# Fitting a minibinder to L-threonylcarbamoyladenylate synthase

The surface covered by this 70-residue minibinder lies on L-threonylcarbamoyladenylate synthase from Mycoplasmatota. There a helix and nearby strands present a largely hydrophobic patch, bordered by loops and charged side chains.

Target sequence: MIKFYFIIMNMNKFKDVFIVSTDTVTGIGISIHHENPNLLYELKNRPKNKKIAIVVGSIEQARKMPFWNEKAEAFANILWPGAVTLIVNDQAIRMPNCKKLQDFIIDEGPFFLTSANKSGEDPIEINNAQKIFPEVTKIYNFCKGNGKSSIIIDIETKKRLR

Starting binder: QEEENLYGEVRGVSEAQIRELFARVVRSKRRLERREAEDGGVSEEDREELEVIEELFEILSRMLERVRQQ

A model of the two together, with the target as the first chain:
Amino acid sequence: MIKFYFIIMNMNKFKDVFIVSTDTVTGIGISIHHENPNLLYELKNRPKNKKIAIVVGSIEQARKMPFWNEKAEAFANILWPGAVTLIVNDQAIRMPNCKKLQDFIIDEGPFFLTSANKSGEDPIEINNAQKIFPEVTKIYNFCKGNGKSSIIIDIETKKRLR
Amino acid sequence: QEEENLYGEVRGVSEAQIRELFARVVRSKRRLERREAEDGGVSEEDREELEVIEELFEILSRMLERVRQQ
Repeated sequence: MIKFYFIIMNMNKFKDVFIVSTDTVTGIGISIHHENPNLLYELKNRPKNKKIAIVVGSIEQARKMPFWNEKAEAFANILWPGAVTLIVNDQAIRMPNCKKLQDFIIDEGPFFLTSANKSGEDPIEINNAQKIFPEVTKIYNFCKGNGKSSIIIDIETKKRLR
Repeated sequence: QEEENLYGEVRGVSEAQIRELFARVVRSKRRLERREAEDGGVSEEDREELEVIEELFEILSRMLERVRQQ
């Protein structure tokens, strides 16, 4: 049983996907440097035309992003860490208000992270995550979220808010 | 009609969350005002920060209005 479990984990194409609690909703993510980040789209049945946000553990990590700029820095210095996602040059990015998650991101690198639910469904409690995503074996419970999505602010456009 | 986008959408967000962001922006403005008084003037960095603060007030006000209409 134990040997068979290790073999299955090594053959699991989702082995590098993880589920994590956040300051908002439970998230599912993968390293931004992963060779196949499309695995998140497959797990969620997410339309590929829907982008996925990046989470950072510090502003220093955000500065390393090619899309980052001085205006983004000014917004982030006021709003982060927090339940506020910034869209910077068409890329959503957030520094979560969860210290253990911040430390994890600093150690492991930035992640693509989205809500832990099948596309079109509500985010789930982390304790139920493996029932919905049995392929995902990495589950990290760092903090309690408020159960609400982050506020999204686009710093590059003056388009009407929905 | 202008094109809709994902920006500033207030789905699943409470009035309390928006008011917390207002408080953050107010604190930032107060720090900026104190720094200007201590330095005896407005730096270019301070002017840019003030522009962001004013933009945030406008954004948050629009968000609050939308939440109250829901």

In the starting model, binder residues S28, V52 and L56 lay against the target helix, among target A74, F75, I78 and L79. Binder V13, L21, I59 and M63 covered the strands at target V84, I151 and I153. All structures and binding effects here were computed, not measured, and may be mistaken.

Each variant was built on the best design so far, and its substitutions were kept only if predicted binding improved. Below, residues belong to the binder unless marked as the target's.

## The binder's first loop and third helix

The first variant, V10→S/E49→T, replaced a loop residue and a third-helix residue, neither in steady contact with the target. It was predicted to bind more strongly than the starting design, and both substitutions were kept. S10 grazed target S149, T49 rested against target I78, and L6 and Y7 gained hydrogen bonds to target K51 and R46, respectively. Threonine may suit a hydrophobic neighbour better than glutamate does, although either substitution could have been responsible.

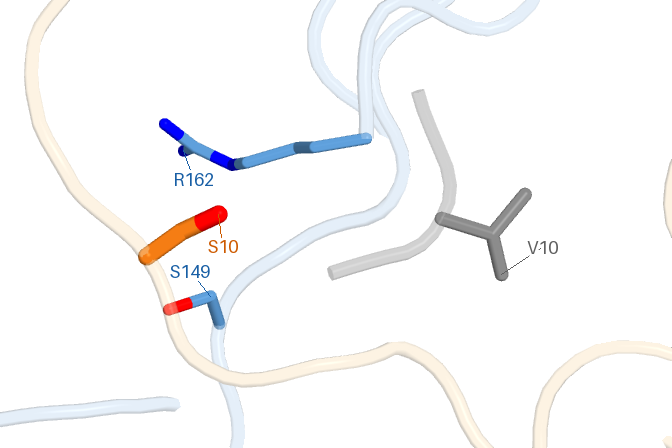
V10→S near target S149 and R162, with the old side chain gray, the new one orange and target residues blue. Each close-up shows one of several predicted models, with close polar atoms joined by dashes; the discussion ignores those that don't recur across predictions.

In Y7→R/E9→L/E48→L, the outgoing tyrosine had made extensive contacts, including target R46, K51, I87 and Q91. E9 had formed a salt bridge with target K50, while E48 sat near the like-charged target E70. Modelled binding improved, and this became the best design so far, with all three substitutions carried forward. The binder shifted, R7 and L9 held no steady contacts, and L48 settled against target E70 and A74. Exchanging charge repulsion for nonpolar packing may have outweighed the lost loop contacts, though it was not tested alone.

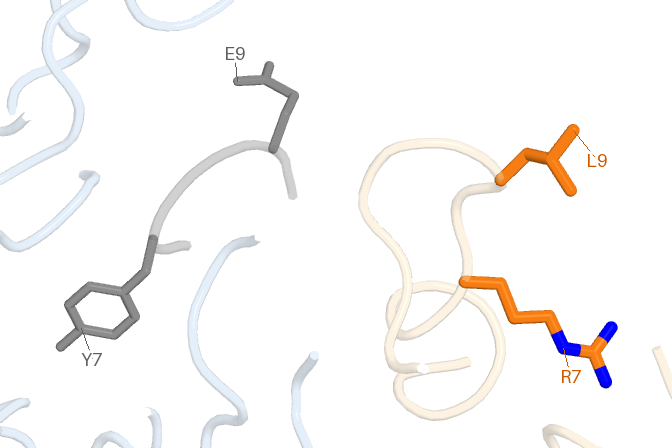
Y7→R and E9→L, with the old binder superimposed on the new pose and no target residue near enough to draw.

## The amino terminus and the hydrophobic centre

L6→V/V25→A/S28→A trimmed three side chains. L6 had leaned on target R160 and L161, while S28 and, faintly, V25 touched target I78. The computed association was about as strong as in the best design so far. The binder moved and V6 lost contact, but both alanines still reached target I78, suggesting that the trimmed atoms contributed little.

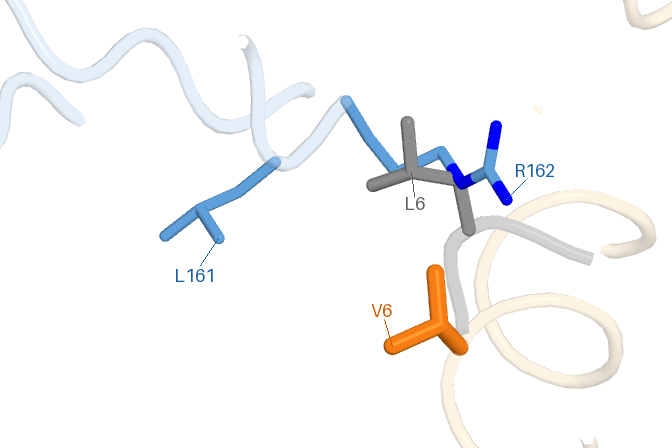
L6→V, shown with target L161 and R162.

E4→D/L6→V again removed the leucine beside target R160 and L161, along with a glutamate that had no steady partner. Binding was expected to be on par with the best design so far. In an altered pose, D4 brushed target T114 and V6 brushed target I152. The leucine's contacts again appeared dispensable.

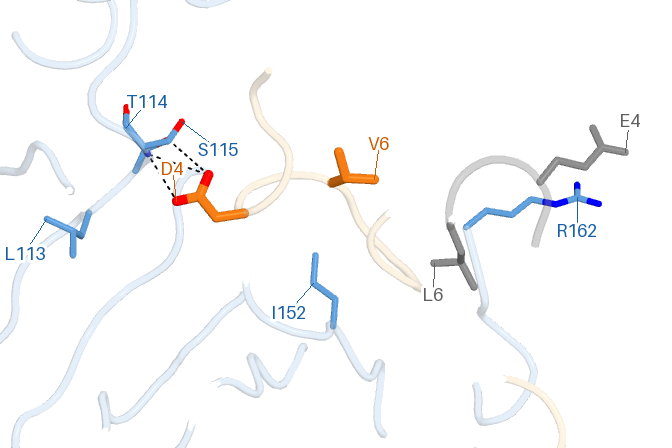
E4→D and L6→V, with target L113, T114, S115, I152 and R162.

V52→E/I59→R changed residues that had rested on the target helix at A74 and F75 and on target I153, respectively. Binding was predicted to be severely compromised. The binder could not be placed reliably, so no new contacts could be read. Burying charges against nonpolar side chains costs them their hydration, a likely explanation at either position.

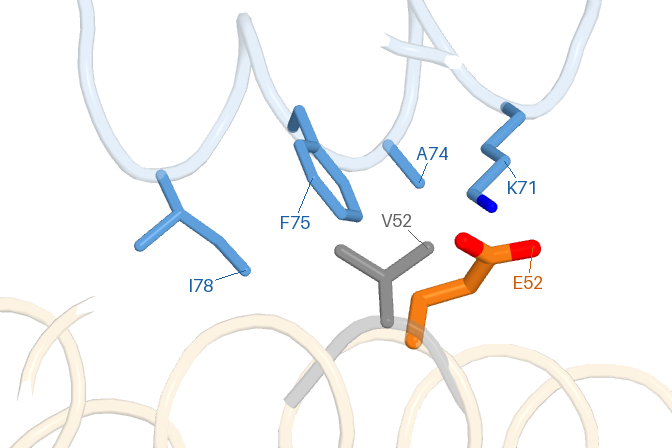
V52→E, with target K71, A74, F75 and I78.

L6→Q/V13→Y/S28→V altered the contacts of L6 with target R160 and L161, V13 with target I151, and S28 with target I78. The modelled association was weaker than in the best design so far. Q6 disengaged, Y13 and V28 kept their partners, and the repositioned binder gained contacts around target I78. These contacts do not explain the decline, although tyrosine's bulk at position 13 is one possibility.

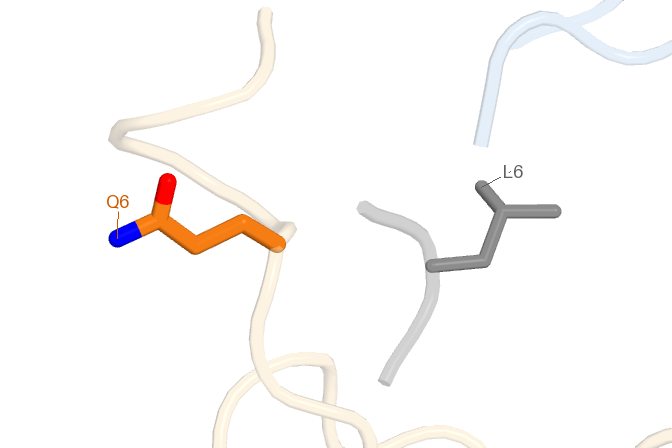
L6→Q, with no target residue close enough to be shown.

## The polar rim

Before E2→Y/R24→V/E55→S, E2 had skimmed target R160, and R24 had hydrogen-bonded to the backbone of target L79 and P81. E55 had formed a salt bridge with target K71 and touched target K158. The variant was predicted to bind about as well as the best design so far. Y2 had no steady partner, while V24 and S55 only grazed target I78 and F75, respectively. New packing of L21 against target L79 and V52 against target I78 may have offset the lost polar bonds.

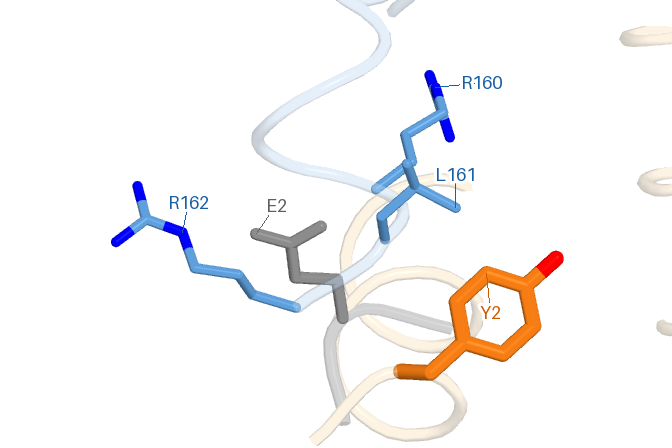
E2→Y, with target R160, L161 and R162.

L6→M/S14→D/L48→I replaced the leucine beside target R160 and L161, a serine lightly touching target K148, and the leucine on target E70 and A74. Computed binding was essentially untouched. D14 formed a salt bridge with target K148, but M6 lost contact and I48 retained only target E70. Gains and losses may have cancelled, or each may have been small, as is common for exposed salt bridges.

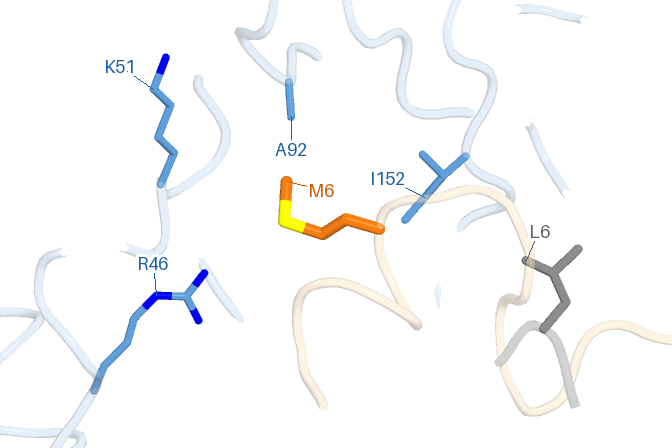
L6→M, with target R46, K51, A92 and I152.

L6→K/E55→D put a charge in place of the leucine on target R160 and L161, and shortened the acid paired with target K71. The predicted association was about as strong as in the best design so far. K6 found no lasting partner, and D55 paired with target K158 instead. With two target lysines nearby, one salt bridge could apparently stand in for another.

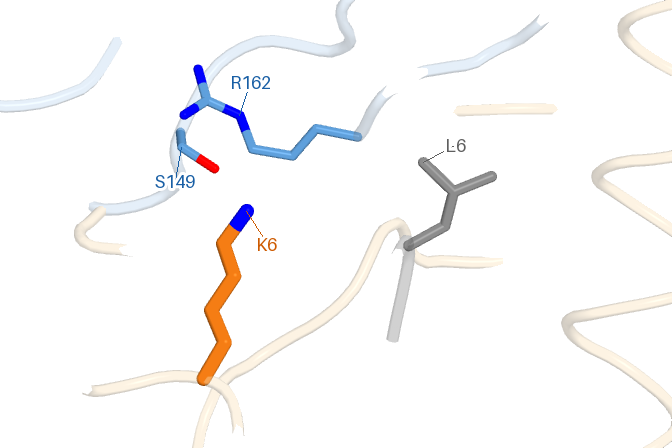
L6→K, with target S149 and R162.

## The end of the target helix

R11→E/R24→Q removed two arginines, the first paired with target D122 and the second bonded to the backbone of target L79 and P81. Binding was expected to roughly match the best design so far. E11 lost the salt bridge, while Q24 hydrogen-bonded to the backbone of target I78 and L79. Glutamine can also donate hydrogen bonds to carbonyls, and this, with added packing by L9, L21 and V52, may have compensated.

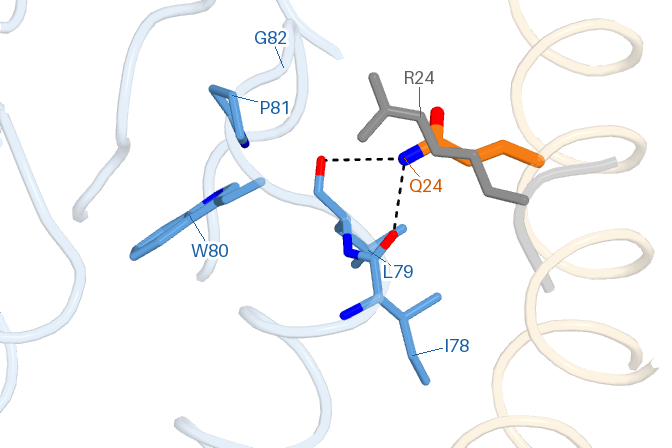
R24→Q beside target I78 through G82.

R24→F/L48→M changed the same backbone-bonding arginine and the leucine on target E70 and A74. Binding was compromised in the prediction. F24 lay against target I78 without the hydrogen bonds, S28 lost its contact there, and M48 disengaged, although T49, V52 and E55 gained packing. Either the ring's bulk or the lost contact at position 48 could account for the result.

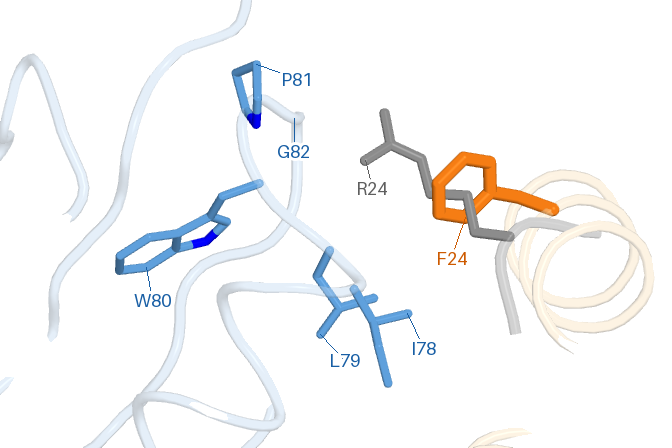
R24→F beside target I78 through G82.

E2→P/R24→Y replaced the glutamate grazing target R160 and the arginine at target L79 and P81. The computed association was weaker than in the best design so far. The binder shifted, leaving P2 without a steady partner and Y24 only brushing target I78. Since the valine variant had tolerated losing the arginine's hydrogen bonds, a poorly fitting ring seems a likelier cause than that loss alone, though proline may have contributed.

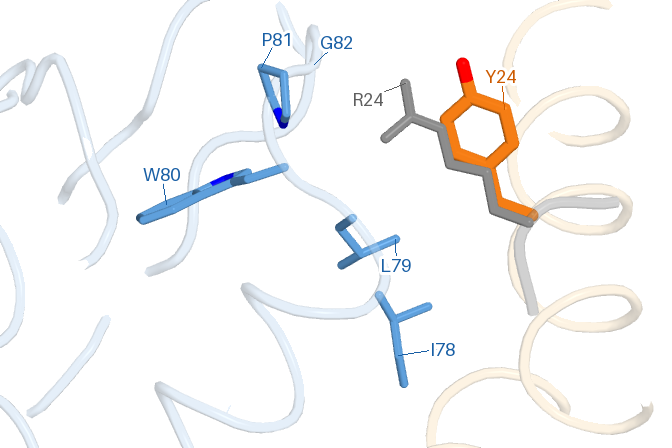
R24→Y, with target I78, L79, W80, P81 and G82.

## The strands and the face of the helix

L21→R/I59→G changed the leucine covering target V84 and I151 and the isoleucine covering target I153. The variant was predicted to bind far more weakly than the best design so far, and no dependable arrangement of the complex emerged. Arginine probably brought charge into a nonpolar site, while glycine removed a packing side chain and may have loosened the third helix.

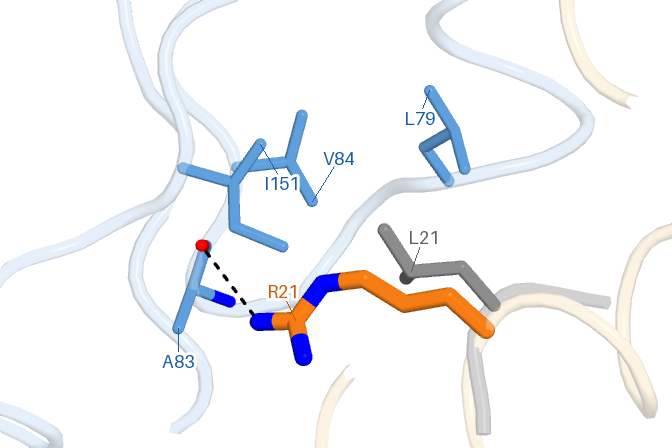
L21→R, with target L79, A83, V84 and I151.

In E2→Q/V52→I/E58→D, the valine had rested on target A74 and F75, E2 had skimmed target R160, and E58 had no steady partner. Modelled binding was impaired. Q2 and D58 made no lasting contact, whereas I52 additionally reached target K71 and I78 as the binder moved. The extra bulk may have crowded an already snug site, so broader contact need not mean a better fit.

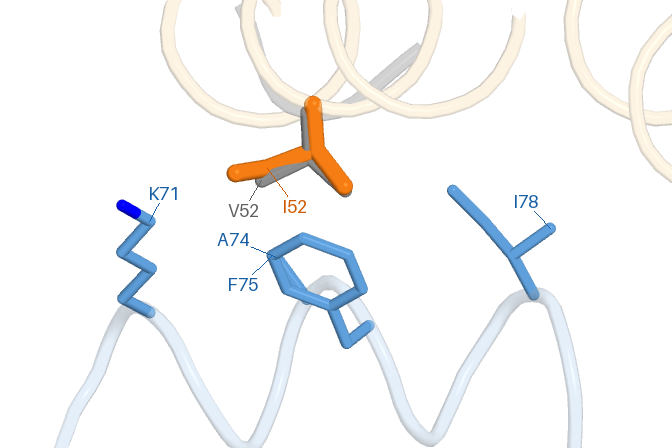
V52→I, with target K71, A74, F75 and I78.

L48→P/I59→A replaced the leucine on target E70 and A74 and the isoleucine on target I153. The predicted association was much weaker than in the best design so far. P48 kept only glancing contact, and A59 no longer reached the target. Proline may have distorted the third helix, while alanine probably left a gap over the strand.

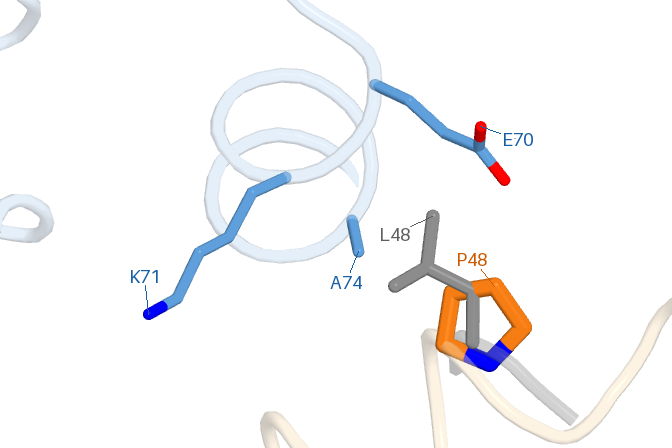
L48→P, with target E70, K71 and A74.

## The flanks of the patch

E2→W/R24→W placed tryptophans where E2 had grazed target R160 and R24 had bonded to target L79 and P81. Weaker binding than in the best design so far was predicted. W2 lay against target K51 and hydrogen-bonded to target D90. W24 bonded to the backbone of target I78, from which S28 withdrew. The new contacts do not explain the decline, but it matched the other variants with a ring at position 24.

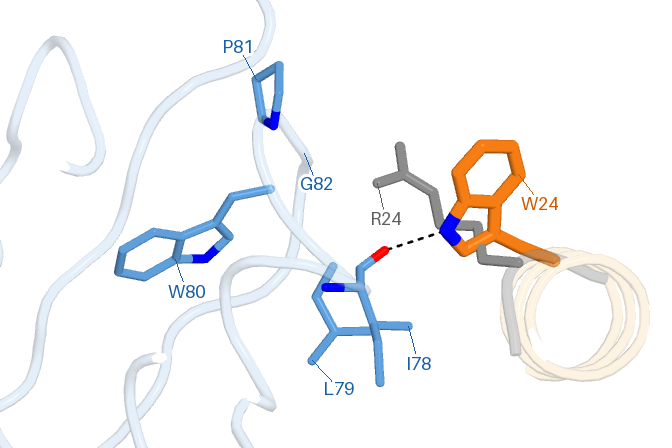
R24→W beside target I78 through G82.

N5→L/T49→S/E55→Q changed an asparagine with no steady partner, a threonine by now only brushing target A74 and I78, and the glutamate paired with target K71. Computed binding was reduced. L5 stayed free, S49 kept the light contacts, and Q55 merely grazed target K71 and F75. The lost salt bridge is not a sufficient explanation, since the variant with serine at 55 had tolerated that loss, and the cause remained unclear.

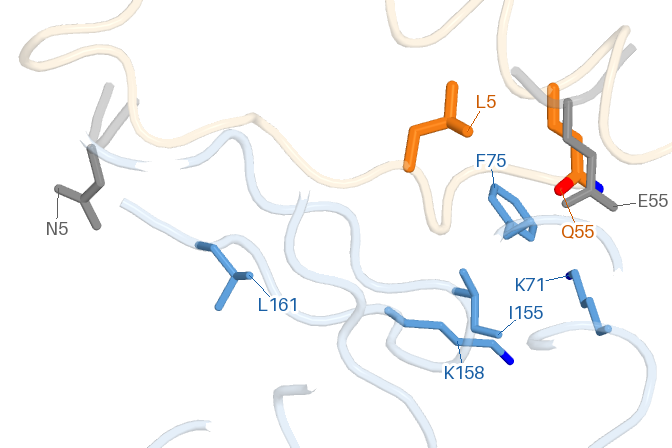
E55→Q and N5→L, with target K71, F75, I155, K158 and L161.

## The interface as a whole

The best design overall carried Y7→R/E9→L/V10→S/E48→L/E49→T. Its interface was modelled with confidence, and it was predicted to bind far better than the starting design.

Final binder: QEEENLRGLSRGVSEAQIRELFARVVRSKRRLERREAEDGGVSEEDRLTLEVIEELFEILSRMLERVRQQ

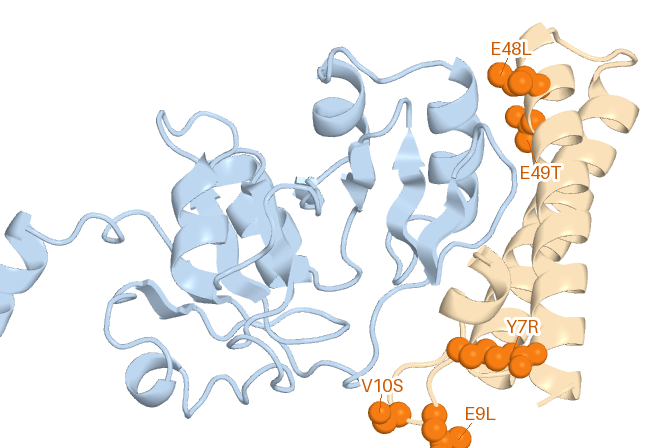
The final complex, with the target pale blue, the binder pale orange and side chains that differ from the start as orange spheres.

The predictions favor a continuous hydrophobic face, with binder L48, V52 and L56 along the target helix and binder V13, L21, I59 and M63 over the strands. They favor leucine or isoleucine at 48 over an acid facing target E70, a compact valine at 52, and a full-sized aliphatic side chain at 59. Every variant that replaced I59 fared far worse. Because substitutions always came in groups, these preferences are inferences, and L56 and M63 were never varied.

The rim allowed more freedom. Position 24 accommodated arginine or glutamine, both able to bond to the target backbone, and even valine. Position 55 accepted either acid or serine, and position 6 took several kinds of side chain. The predictions argue against aromatic rings at 24, proline in the third helix, and charges or gaps in the hydrophobic centre formed by positions 21, 52 and 59.